# Antibody Fv mutations against a Streptomyces brevispora tetratricopeptide repeat protein

Target sequence: MRPQDEGTADVPRARALLERHRGRSLRGLGRFEESRDRLGAALRYFRANGDTYNTARTLTDLAETWLDASDTAAARPLIEAAITTLSGQGAEYHVAHLRGMRERCLAEERGTG

Starting Fv, with heavy (HC) and light (LC) chains each numbered sequentially: VH: EVKLHQSGAELVNPGASVKISCKAPGYTSSYDPFEWVKQRPGHGLEWIGEIDPEYGITNYNEKFKDKATFTADTSSNTAYMQLSSLTSDDSAVYYCAKISFRYWGQGTTVTVSS VL: DIELTQSPSSMYASLGERVTITCKASQDVYNLLNWFQQKPGKSPKTLIYHATSLKDGVPSRFSGSGSGQDYSLIISSLEFEDMGIYYCLQQYGITMTFGGGTKLELK

All structures and outcomes here came from computational prediction, not from experiment.

## LC Y92->R

LC Y92->R was predicted to be strongly deleterious. The tyrosine had rested against target L43 and R47, with a backbone hydrogen bond to R47, whereas the candidate could not be placed reliably. Repulsion between neighboring arginines was a plausible cause.

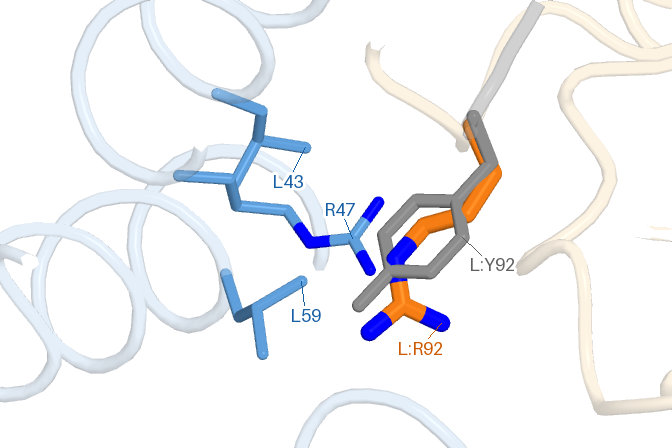
LC Y92->R overlaid on the parent pose near target L43, R47 and L59, with the old side chain gray, the new one orange and target residues blue. The close-ups each come from a single predicted structure, whose polar contacts are dashed; the text follows the consensus of the predictions, so the two can differ.

## HC Y31->W and LC N31->L

Together, HC Y31->W and LC N31->L were predicted to be beneficial. The tryptophan kept the tyrosine's packing against target R22 and R38. The leucine, like the asparagine, lay against target W66 and A74, a nonpolar patch that probably suited it better. Neither mutation could be credited alone yet, and both entered the parent sequence.

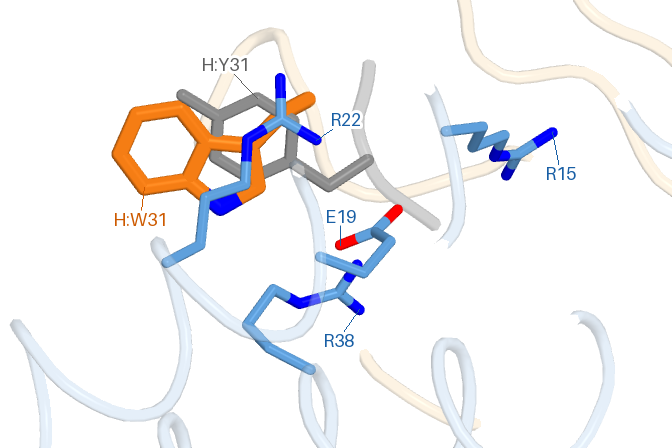
HC Y31->W with target R15, E19, R22 and R38.

## HC D32->N

HC D32->N was predicted to be helpful and was carried forward. The aspartate had formed a salt bridge with target R38, while the asparagine only grazed R38 and D37. Removing a negative charge near target D37 may have outweighed the lost bridge. HC W31 also gained contact with target L26.

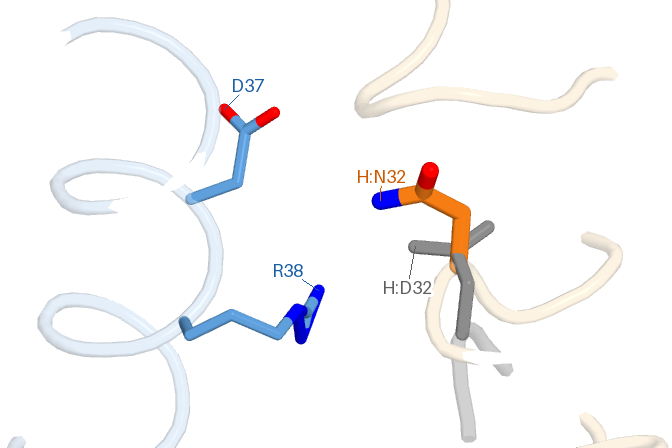
HC D32->N with target D37 and R38.

## HC W31->Y

The reversion HC W31->Y was predicted to be neutral. Tyrosine still packed against target R22, but lacked the L26 contact and the backbone hydrogen bond to R38. This suggested that the earlier paired gain owed more to LC L31. The parent sequence kept tryptophan.

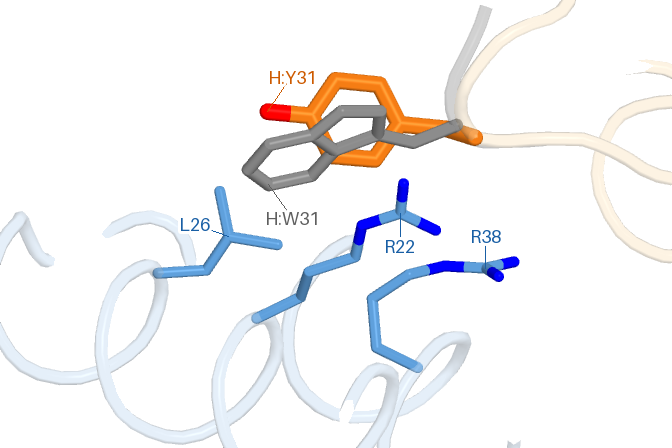
HC W31->Y with target R22, L26 and R38.

## LC I94->D

LC I94->D was predicted to be very harmful and was dropped. Isoleucine had covered target Y45 and A48, and with aspartate no dependable binding mode emerged. Burying a carboxylate against these side chains was probably costly, despite the arginines nearby.

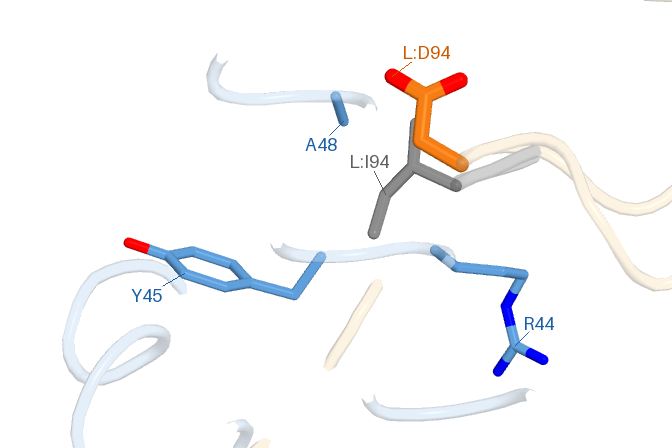
LC I94->D with target R44, Y45 and A48.

## LC L31->N

Reverting with LC L31->N was predicted to be strongly deleterious. Leucine's packing against target W66 and A74 dwindled to marginal contact. This isolated the position and supported the value of a hydrophobic side chain, so leucine stayed.

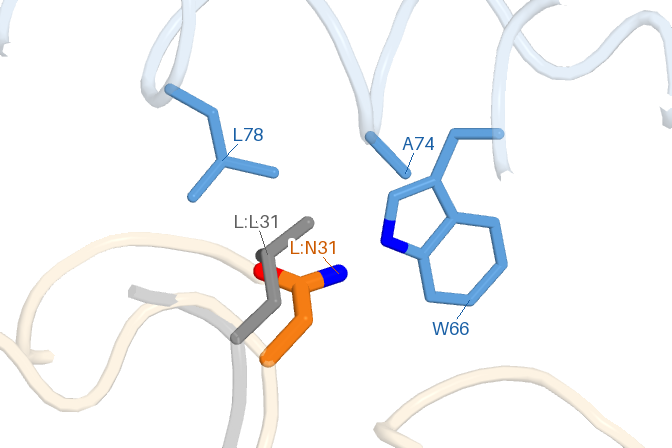
LC L31->N with target W66, A74 and L78.

## HC G56->T and LC L32->S

The pair HC G56->T and LC L32->S was predicted to be severely harmful and was discarded. HC G56 had made no consistent target contact, while LC L32 had sat against target G40. The candidate's pose was uncertain. Serine may have left a cavity, or threonine may have strained the HC loop; the effects could not be separated.

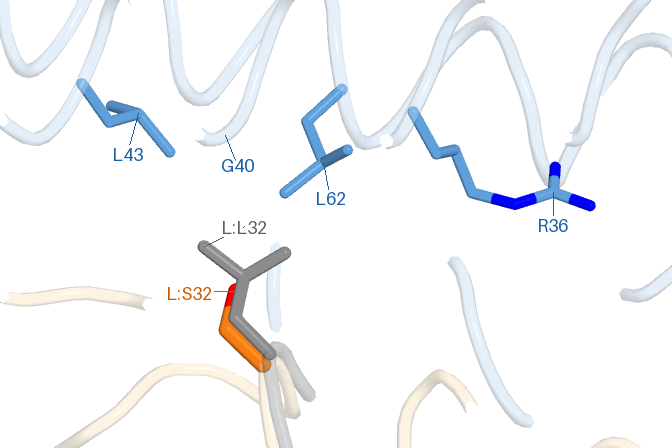
LC L32->S overlaid on the parent pose near target R36, G40, L43 and L62.

## HC W31->D and LC M96->F

In combination, HC W31->D and LC M96->F were predicted to be harmless, though no improvement. Aspartate traded packing on target R22 and L26 for salt bridges with R22 and R38, and phenylalanine lay against target R44 as methionine had. The pose moved, and opposing effects could have canceled. The parent sequence was unchanged.

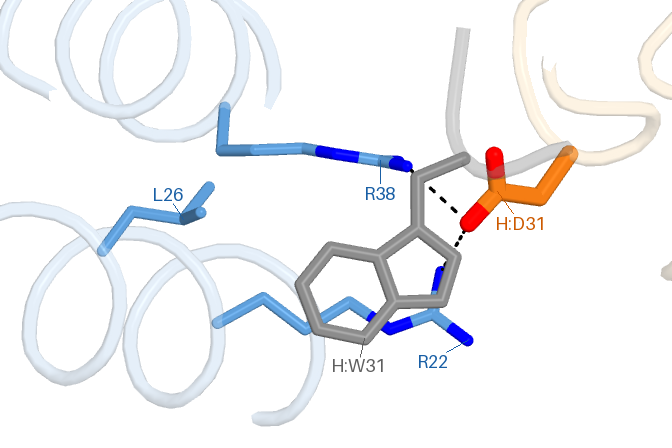
HC W31->D with target R22, L26 and R38.

## LC H50->E

LC H50->E was predicted to be highly deleterious and was rejected. Histidine had nestled against target E33, R36 and W66 and hydrogen-bonded to D37. Glutamate yielded no convincing complex, probably because it removed the ring and brought negative charge close to E33 and D37.

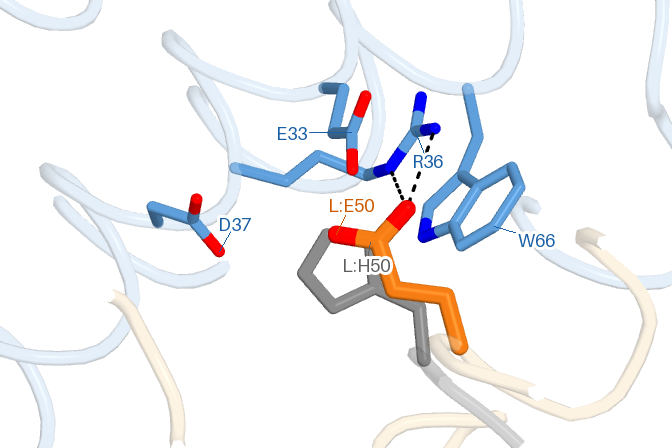
LC H50->E with target E33, R36, D37 and W66.

## LC L31->Q and LC I94->T

The candidate with LC L31->Q and LC I94->T was predicted to be strongly deleterious and was set aside. Glutamine exchanged packing on target W66 and A74 for a hydrogen bond to the A74 backbone. Threonine lost isoleucine's hold on target Y45 and only brushed R44, R47 and A48. Both reduced nonpolar contact, although their shares of the loss were unknown.

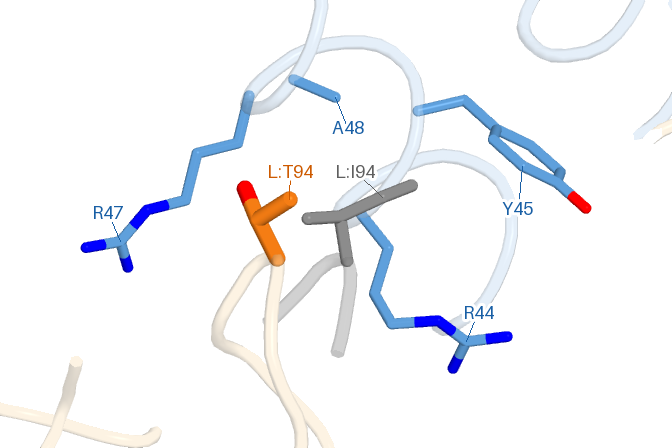
LC I94->T with target R44, Y45, R47 and A48.

## LC Y30->I

LC Y30->I was predicted to be very harmful. Tyrosine had spanned target L59, L78 and A81, while isoleucine reached only L78. Hydrophobicity alone seemed insufficient without the ring's reach, and tyrosine was retained.

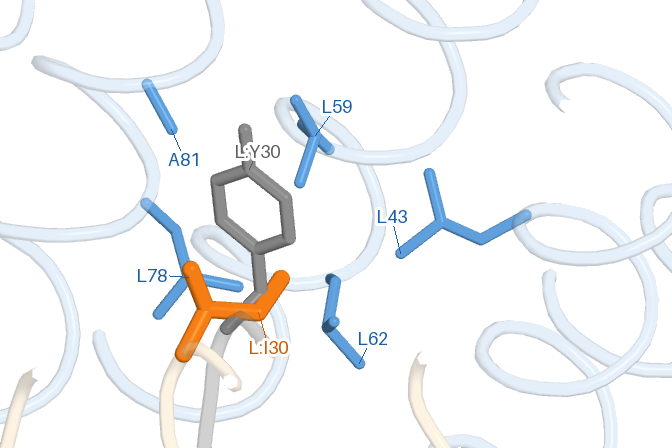
LC Y30->I with target L43, L59, L62, L78 and A81.

## LC Y49->H and LC Q91->Y

Jointly, LC Y49->H and LC Q91->Y were predicted to be highly deleterious, and neither was kept. At framework position 49, histidine preserved both packing and hydrogen bonding with target E33. Tyrosine at 91 lost the backbone hydrogen bond to target R44. Its bulk may have displaced the loop, but neither mutation was tested alone.

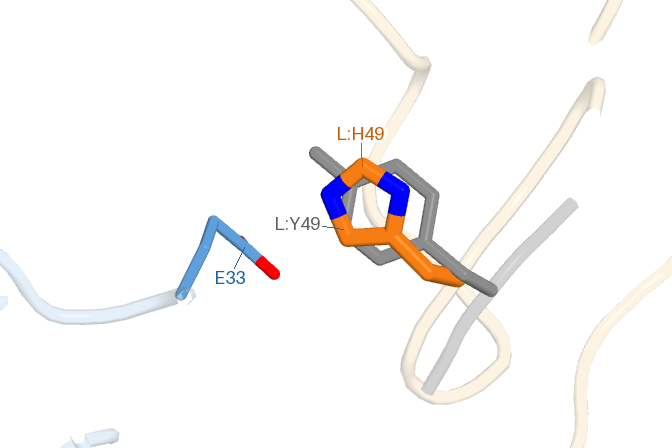
LC Y49->H with target E33.

## HC S100->D

HC S100->D was predicted to be severely harmful, so serine remained. Serine had hydrogen-bonded to target D37, whereas aspartate pressed a like charge against it. A new salt bridge with target R38 apparently could not compensate, echoing the result at HC 32.

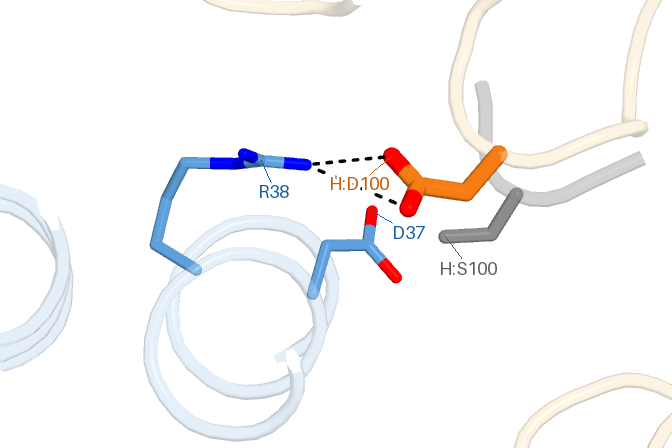
HC S100->D with target D37 and R38.

## LC Y92->V

LC Y92->V was predicted to be strongly beneficial and joined the parent sequence. Valine kept contact with target R47 but gave up L43. The Fv shifted: HC W31 packed against target R38, and HC D52 replaced HC E50 in the salt bridge with target R15. That exchange had also appeared in unimproved candidates, so contacts did not fully explain the gain. A compact, uncharged residue may have let the Fv settle better.

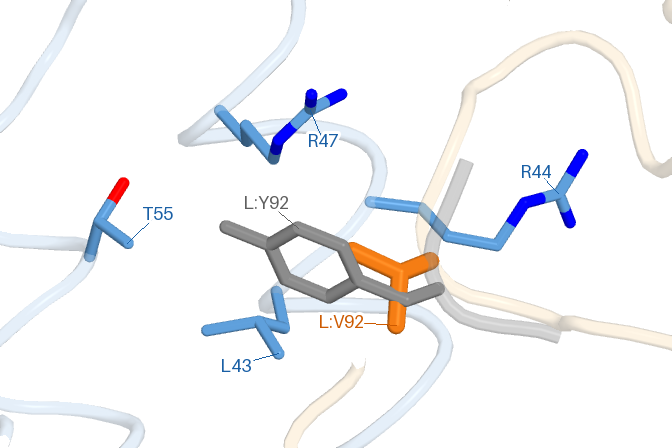
LC Y92->V with target L43, R44, R47 and T55.

## HC Y55->F

HC Y55->F was predicted to be neutral and was not adopted. Removing the hydroxyl cost a hydrogen bond to target R22, but the ring stayed on L18 and also met R15. The hydroxyl therefore seemed dispensable.

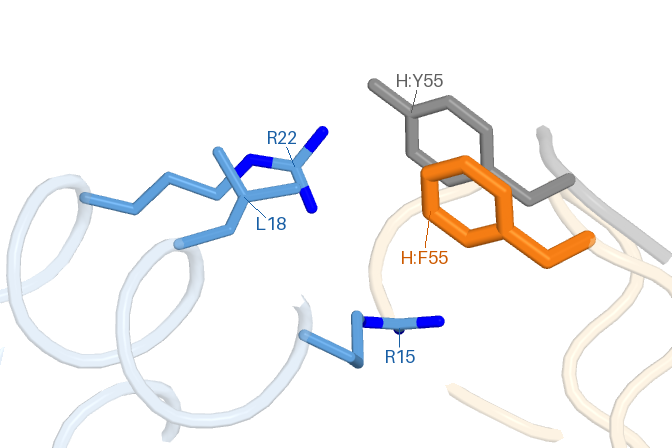
HC Y55->F with target R15, L18 and R22.

## LC L31->V

LC L31->V was predicted to be harmful. Leucine had engaged target W66, A74 and L78, whereas valine scarcely reached L78, and LC H50 lost its hydrogen bond to target D37. The site appeared to need length as well as hydrophobicity, and leucine was kept.

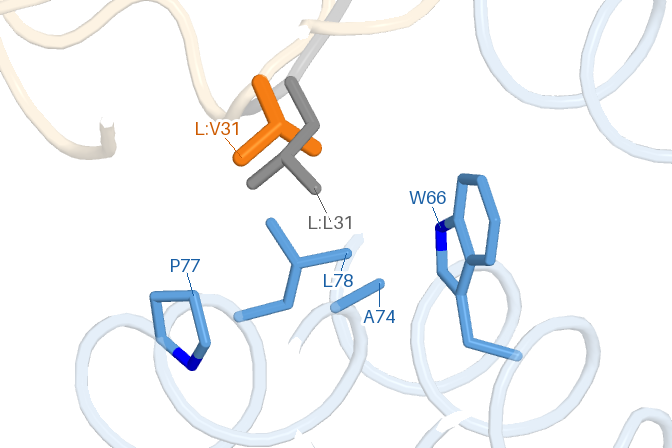
LC L31->V with target W66, A74, P77 and L78.

## Final design and the target's preferences

The best design carried HC Y31->W, HC D32->N, LC N31->L and LC Y92->V. It was predicted to be a large improvement on the start, with a confidently modeled interface.

Final sequence: VH: EVKLHQSGAELVNPGASVKISCKAPGYTSSWNPFEWVKQRPGHGLEWIGEIDPEYGITNYNEKFKDKATFTADTSSNTAYMQLSSLTSDDSAVYYCAKISFRYWGQGTTVTVSS VL: DIELTQSPSSMYASLGERVTITCKASQDVYLLLNWFQQKPGKSPKTLIYHATSLKDGVPSRFSGSGSGQDYSLIISSLEFEDMGIYYCLQQVGITMTFGGGTKLELK

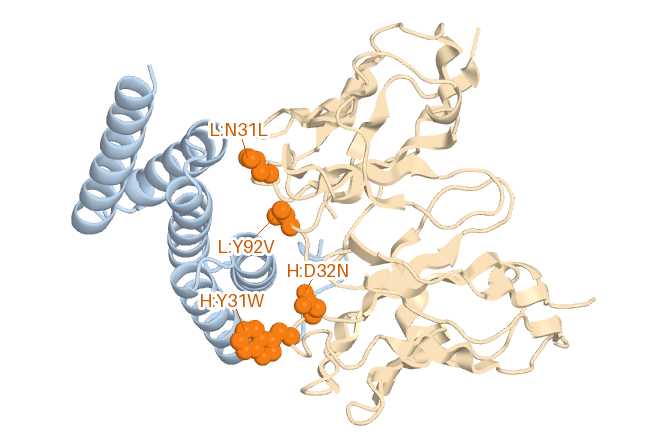
The final complex, with the target pale blue, the Fv pale orange and side chains differing from the start as orange spheres.

The predictions favored well-fitted nonpolar side chains on the light chain: an aromatic ring at LC 30 against target L43, L59 and L78, leucine at LC 31 against target W66, A74 and L78, and isoleucine at LC 94 against target Y45 and A48. Smaller or more polar replacements fared worse. At LC 92, beside target R47, compact valine was preferred to tyrosine, and arginine was disfavored.

Around target D37, the predictions favored hydrogen-bond donors at LC H50 and HC S100, and uncharged asparagine at HC 32. HC 31 and HC 55 tolerated alternative aromatic rings. Salt bridges from HC E50, D52, E54 and R102 to target R44, R15, R22 and D37, respectively, supported the final model but were not tested by mutation. The clearest thing to avoid was an acidic side chain near target D37, even one that could pair with R38.